A tyrosine stands among valines, glycines and phenylalanines on the strands of the target, a jacalin-type lectin domain-containing protein from the Agaricales fungi. Here a 65-residue minibinder is mutated against this protein, and each mutant is compared with the incumbent, the best design up to that point. Every structure and binding effect described is a computed prediction, with no measurement behind it.

Target sequence: MSSEPFLSSISQTRSVGINQQNFESFNDLVRLGGFPVTQKLERISKIQVWGRDRIEGIEVTYIFKPDPFPQAPHILLHGLKMVRTRRCFLYSLPQLIALSIDRQFLVGVYGQRNAADNIGSISFVIFDEDNGRVEVKGPFGSPPRPGTAYGTFGHIVAFAGTEQSTFGLCALSMIKMDSHVNSFL

Starting binder sequence: MKERLEVFHDGEDKPAITVELEEEGNKITIKIYLAKGYSFSDPPVLAAALAAIYAAVRRRRRRRR

Predicted complex (target, then binder):
């Protein structure tokens, strides 16, 4: 059998959380310009989440490869960033994850659904190629409890999901890029 | 050649999971060690271990060159 060239592949996980047709959908890969433009996407450099009993918002910073000049990062926010100011009393606190530009990569996302099947908690697995260290950031959101876990691993390059203006983030899925071609690891 | 990766929970100084990957020819051996209190019956532990295996394979491929 002749060898095949390397091909990049993009996959999207099943969503976690509540997903209905009337919720606003988002796909950061599409938002950033679709597949031709995403060939310039290098990695996620920053993730910020908000939530207490459920994850209510997520803000992701995307870094692009130079072509040939450096490009500004793109910051995309989904859901609710802040607690309602009128009658809201800090039930949603920001939690920040900074992935450094020293070749740290998001290689896993996992957590727990809450009793209502919303995104209860979320944790991020970060690989630092320079020192060979893997670190789990989190869990963020509600404390772990008996229920349905979710998770995925791989080179996570973007997020997709659904949101609604008063509820915030409804569902989340991970977009993965893999350069392996029809071969085993 | 051998790769070793340690998975740390945020702020902890001891690893929760250690992954060792050894490749000899066409044979890959993967050893996973869990600290006390961690079990693969917990899906988050399994997810973190799989992510660590992926990271180890990625690091191995780059060092092969």

Tyr54Ser, in the binder's helix, is predicted to destabilize the complex. It trades a large aromatic ring for a small hydroxyl side chain. Neither the starting design nor the mutant can be placed reliably on the target, so contacts offer no explanation.

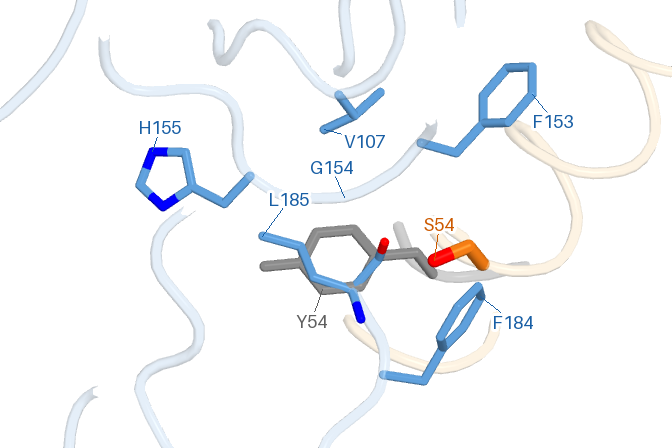
Tyr54Ser near target Val107, Phe153, Gly154 and His155, with the old side chain gray, the new one orange and target residues blue. Throughout, dashed lines are the polar contacts of just the one model drawn; the text goes by what most predictions agree on, which may be fewer bonds.

Asp10Lys/Leu50Ile is disfavored by the calculation. It reverses a charge in a binder loop and puts a β-branched residue in the helix. The binding mode remains uncertain, and neither mutation can be blamed alone.

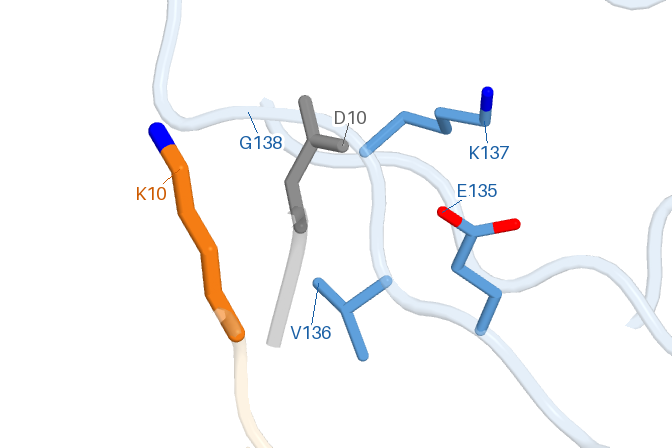
Asp10Lys with target Glu135, Val136, Lys137 and Gly138.

For Arg58Tyr, the predicted effect is positive. The binder now adopts a credible pose, in which the new helix tyrosine grazes target Phe127 and Glu129. So light a touch hardly accounts for the gain, and losing the arginine may matter as much as adding the ring. This mutant becomes the incumbent.

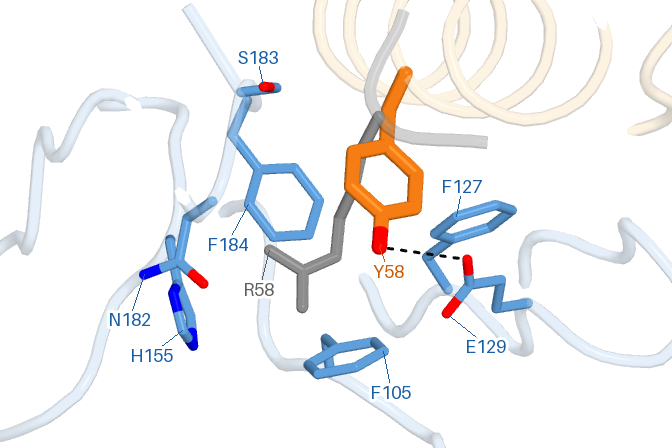
Arg58Tyr with target Phe105, Phe127, Glu129 and His155.

Leu5Val leaves predicted binding about the same. On the binder's first strand, leucine rests against target Phe127 and Gly132, whereas the shorter valine meets Val134. Binder Arg59 also gains a hydrogen bond to the backbone of target Asp130. One nonpolar contact seems to substitute for another, and the incumbent keeps its leucine.

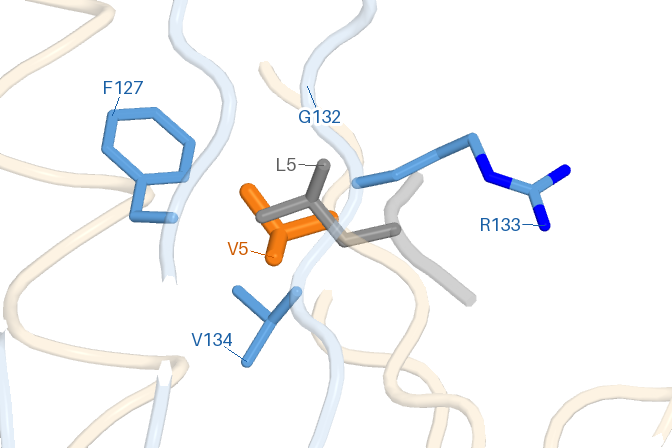
Leu5Val with target Phe127, Gly132, Arg133 and Val134.

His9Leu is predicted to stabilize the complex greatly. In the loop just after that strand, both residues lie against target Val136, but leucine plausibly makes a better partner for a valine than the polar imidazole does. Binder Asp10 and Arg59 also gain hydrogen bonds to the backbones of target Gly138 and Asp130, respectively. Leu9 is carried forward.

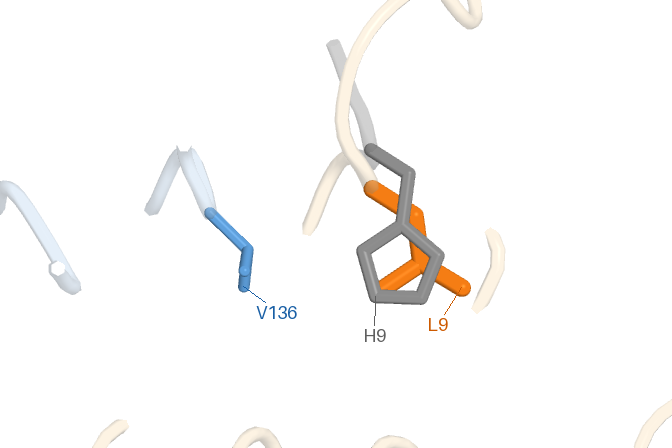
His9Leu with target Val136.

The calculation favors Glu6Gln/Leu9Phe. Binder residue 6 pairs with target Gly132 and Val134 through backbone hydrogen bonds, which either side chain allows. Phe9 keeps the contact with target Val136 while offering more nonpolar surface, and binder Ala51 now settles against target Val107. This comparison alone cannot divide the credit, and both mutations enter the incumbent.

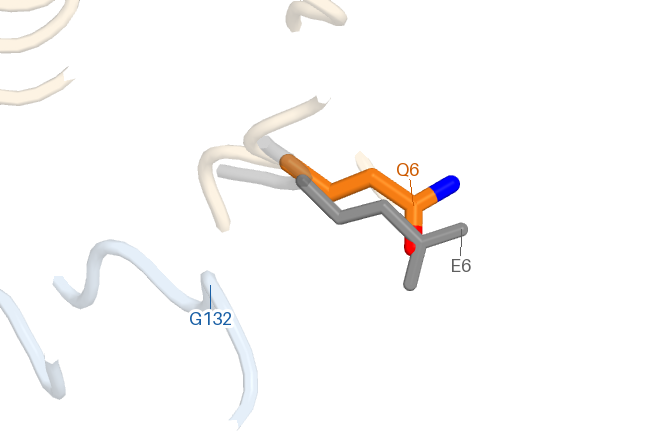
Glu6Gln with target Gly132.

With Tyr58Glu, the predicted effect is roughly neutral. The binder gives up glancing contacts with target Phe105, Phe127 and Glu129 and makes a hydrogen bond to Ser179. Since such different side chains fare alike, the earlier gain here probably did not depend on an aromatic ring. Tyr58 stays.

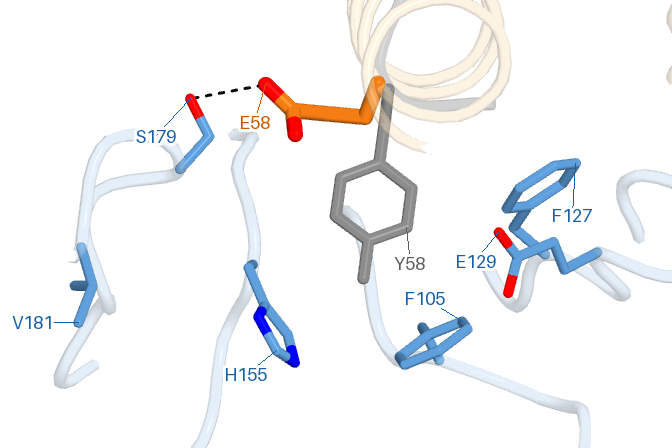
Tyr58Glu with target Phe105, Phe127, Glu129, His155 and Ser179.

Phe8Leu/Arg62Glu has a negative predicted effect. Leu8 preserves the binder strand's contact with target Arg133 and its backbone hydrogen bonds to Val134 and Val136. In the helix, Arg62 forms a salt bridge with target Glu129, despite lying near the like charge of Arg103; glutamate replaces that bridge with repulsion from Glu129. New contacts from binder Tyr58 to target Phe105 and from Arg61 to His180 do not compensate. The charge reversal is the likelier cause, though it is not tested alone, and neither mutation is kept.

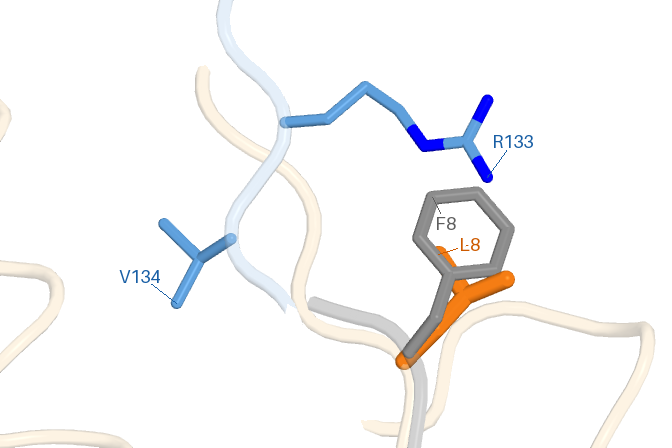
Phe8Leu with target Arg133 and Val134.

Tyr54Leu is predicted to destabilize the complex severely. The binder's tyrosine spans target Val107, Phe153, Gly154 and His155, and hydrogen-bonds to the His155 backbone. Leucine retains only the Phe153 contact, although binder Tyr58 moves against target Phe105. With serine also disfavored, the position appears to need the whole tyrosine: a broad ring to cover the surface and a hydroxyl held at its far end.

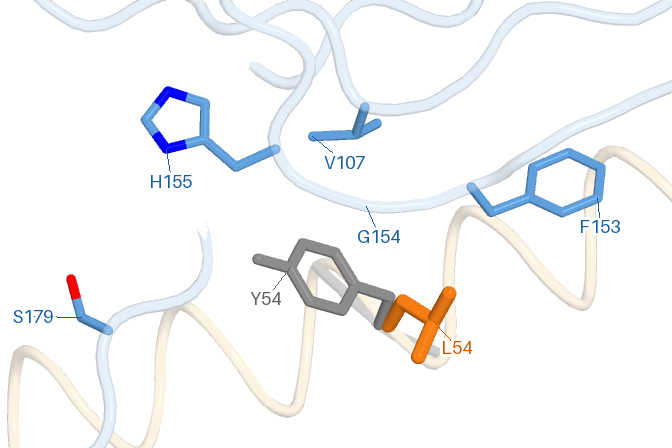
Tyr54Leu with target Val107, Phe153, Gly154 and His155.

Leu5Asn/Tyr58Arg is strongly disfavored by the calculation. Asn5 still reaches target Phe127 and Gly132 but loses Val134, which Leu5 touches in the incumbent, and it brings a polar amide into a greasy patch. Arg58 only skims target Glu129 and His155, while binder Val57 picks up Phe184. Both mutations may contribute, since one likely pays a cost for shedding water and the other undoes an earlier gain.

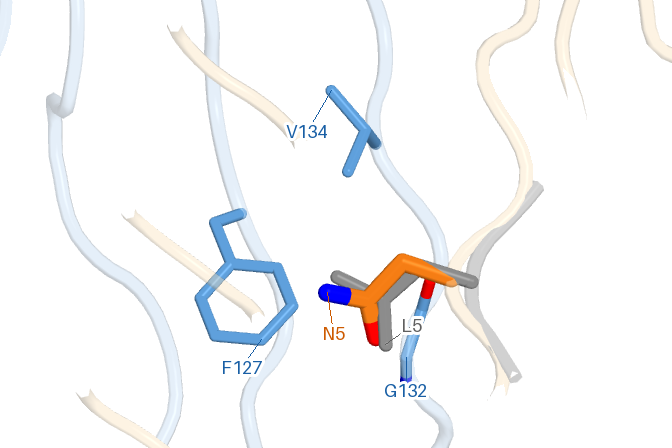
Leu5Asn with target Phe127, Gly132 and Val134.

For Val7Asn/Ala48Leu, the predicted effect is strongly negative. In the incumbent, Val7 on the strand leans on target Val134, and Ala48 in the helix just brushes target Tyr110 and Val136. The mutant no longer has a dependable pose. Either burying a polar group or crowding a tight space could be responsible, and the pair cannot tell these apart.

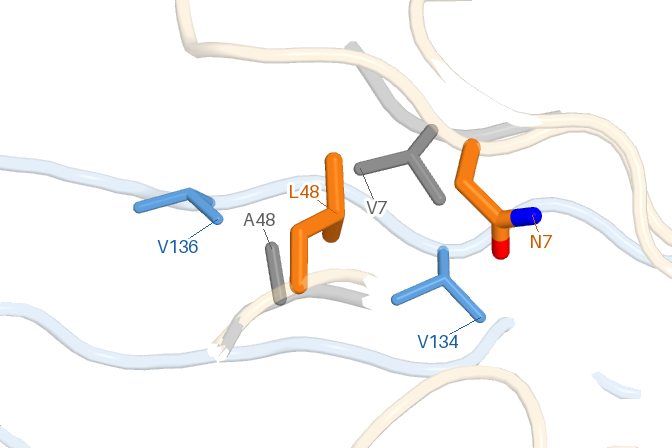
Val7Asn/Ala48Leu with target Val134 and Val136.

Ala48Ile is predicted to destabilize the complex by a wide margin. Isoleucine makes fuller contact with target Tyr110 and Val136 than alanine does, but the cost appears elsewhere. Binder Leu5 loses target Val134, and Asp10 loses both its contact with Lys137 and its hydrogen bond to the Gly138 backbone. The extra bulk seems to wedge the binder's strand and loop away, showing why a mutation must be judged across the whole interface.

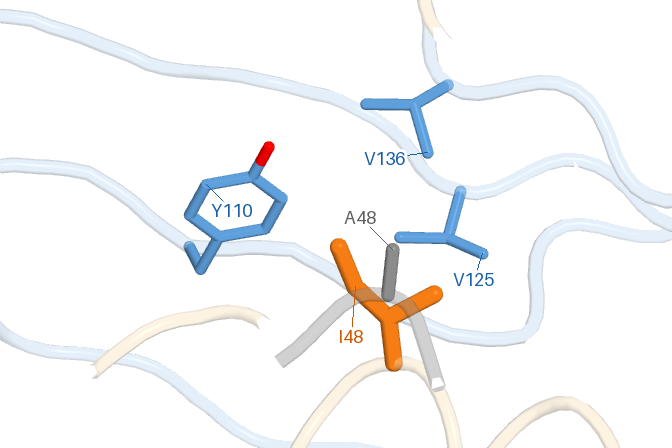
Ala48Ile with target Tyr110, Val125 and Val136.

Pro43His is favored by the calculation. Near the start of the binder's helix, proline makes no lasting contact with the target, while histidine reaches Tyr110 and Ala149. Its flat ring suits an aromatic neighbor and probably extends the interface at its rim, where there is room. His43 joins the incumbent.

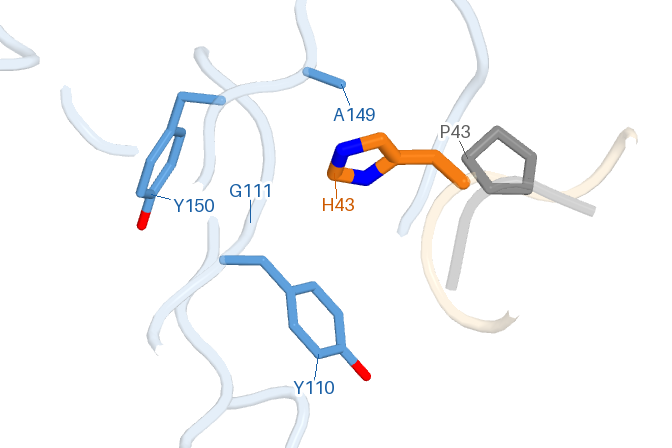
Pro43His with target Tyr110, Gly111, Ala149 and Tyr150.

The predicted effect of Pro44Met is negative. Binder Pro44 already sits against target Tyr110, and methionine keeps that contact while extending to Ser123. However, His43 loses Tyr110, and binder Arg62 comes close to the like charge of target Arg103, even as Tyr54 gains Phe153. The compact, rigid proline may help set the start of the helix in place, so it is retained.

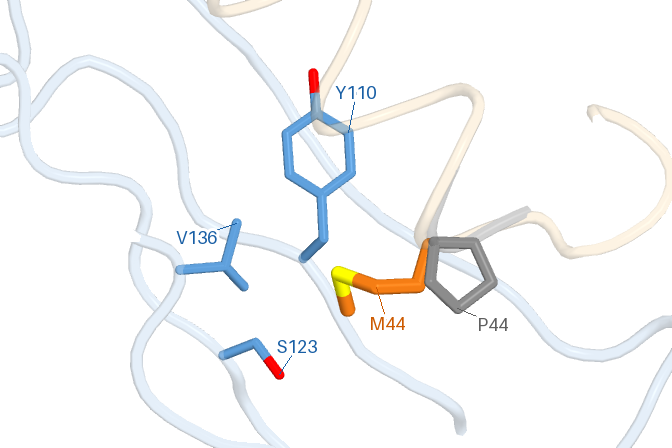
Pro44Met with target Tyr110, Ser123 and Val136.

Ala48Gln is heavily disfavored by the calculation. The incumbent's alanine lies just within reach of target Val125 and Val136, and with glutamine the binder cannot be positioned with any certainty. Nonpolar isoleucine and polar glutamine both fare badly here, which points to size as the shared problem.

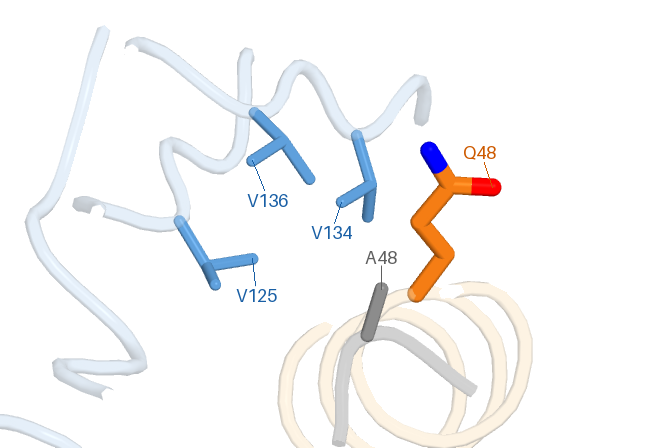
Ala48Gln with target Val125, Val134 and Val136.

Gln6Glu makes little predicted difference. The binder's backbone hydrogen bonds to target Gly132 and Val134 persist with either residue, as expected when the main chain does the work. This reversion suggests that Leu9Phe supplied most of the gain from Glu6Gln/Leu9Phe. The incumbent stands.

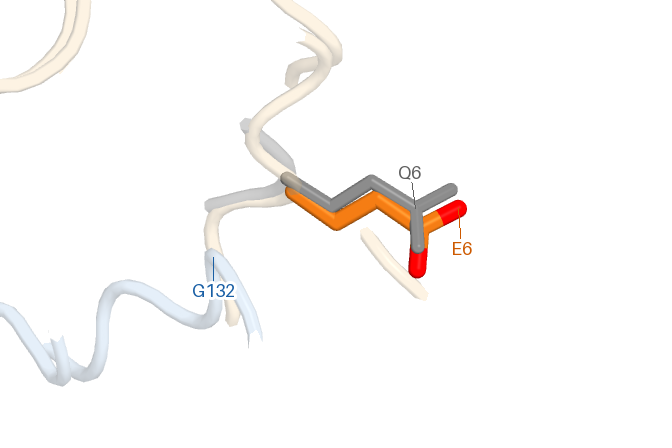
Gln6Glu with target Gly132.

The best design overall is the Pro43His mutant, which carries Glu6Gln/His9Phe/Pro43His/Arg58Tyr relative to the start. It is predicted to bind far better than the starting design, and its modelled interface is well defined.

Final binder sequence: MKERLQVFFDGEDKPAITVELEEEGNKITIKIYLAKGYSFSDHPVLAAALAAIYAAVYRRRRRRR

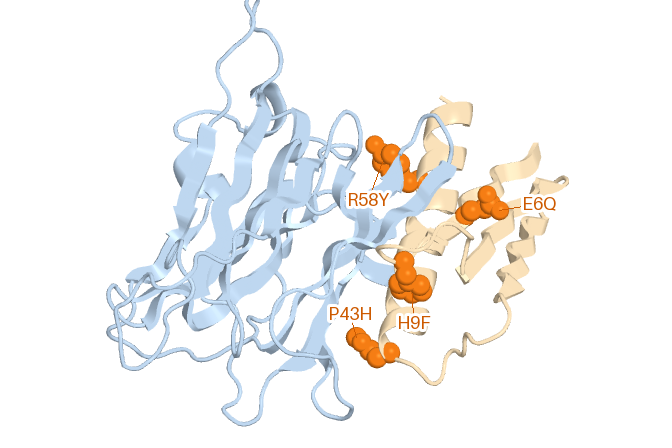
The whole final complex, with the target pale blue, the binder pale orange and the side chains that differ from the start as orange spheres.

For this target, the predictions favor a strand and a helix working together. Binder residues 6, 8 and 10 pair backbone to backbone with target Gly132, Val134 and Val136, and Asp10 adds a hydrogen bond to the Gly138 backbone. Nonpolar side chains line this pairing: leucine or valine at 5, valine at 7, and preferably phenylalanine at 9 against target Val136. Position 6 accepts glutamine or glutamate.

Along the helix, the predictions favor His43 and Pro44 against target Tyr110, a small alanine at 48, and a tyrosine at 54 that covers target Val107 and bonds to the His155 backbone. Binder Ala47, Leu50, Ala51 and Ala55 fill out the nonpolar face in the model, and Arg59 and Arg62 engage the target loop around Glu129. Position 58 tolerates tyrosine or glutamate, both preferred to arginine.

The clearest things to avoid, according to the calculation, are added bulk at 48, loss of the tyrosine at 54, methionine at 44 and histidine at 9. Asparagine at 5 or 7 and a negative charge at 62 facing target Glu129 also look unfavorable, though that evidence comes only from paired mutations.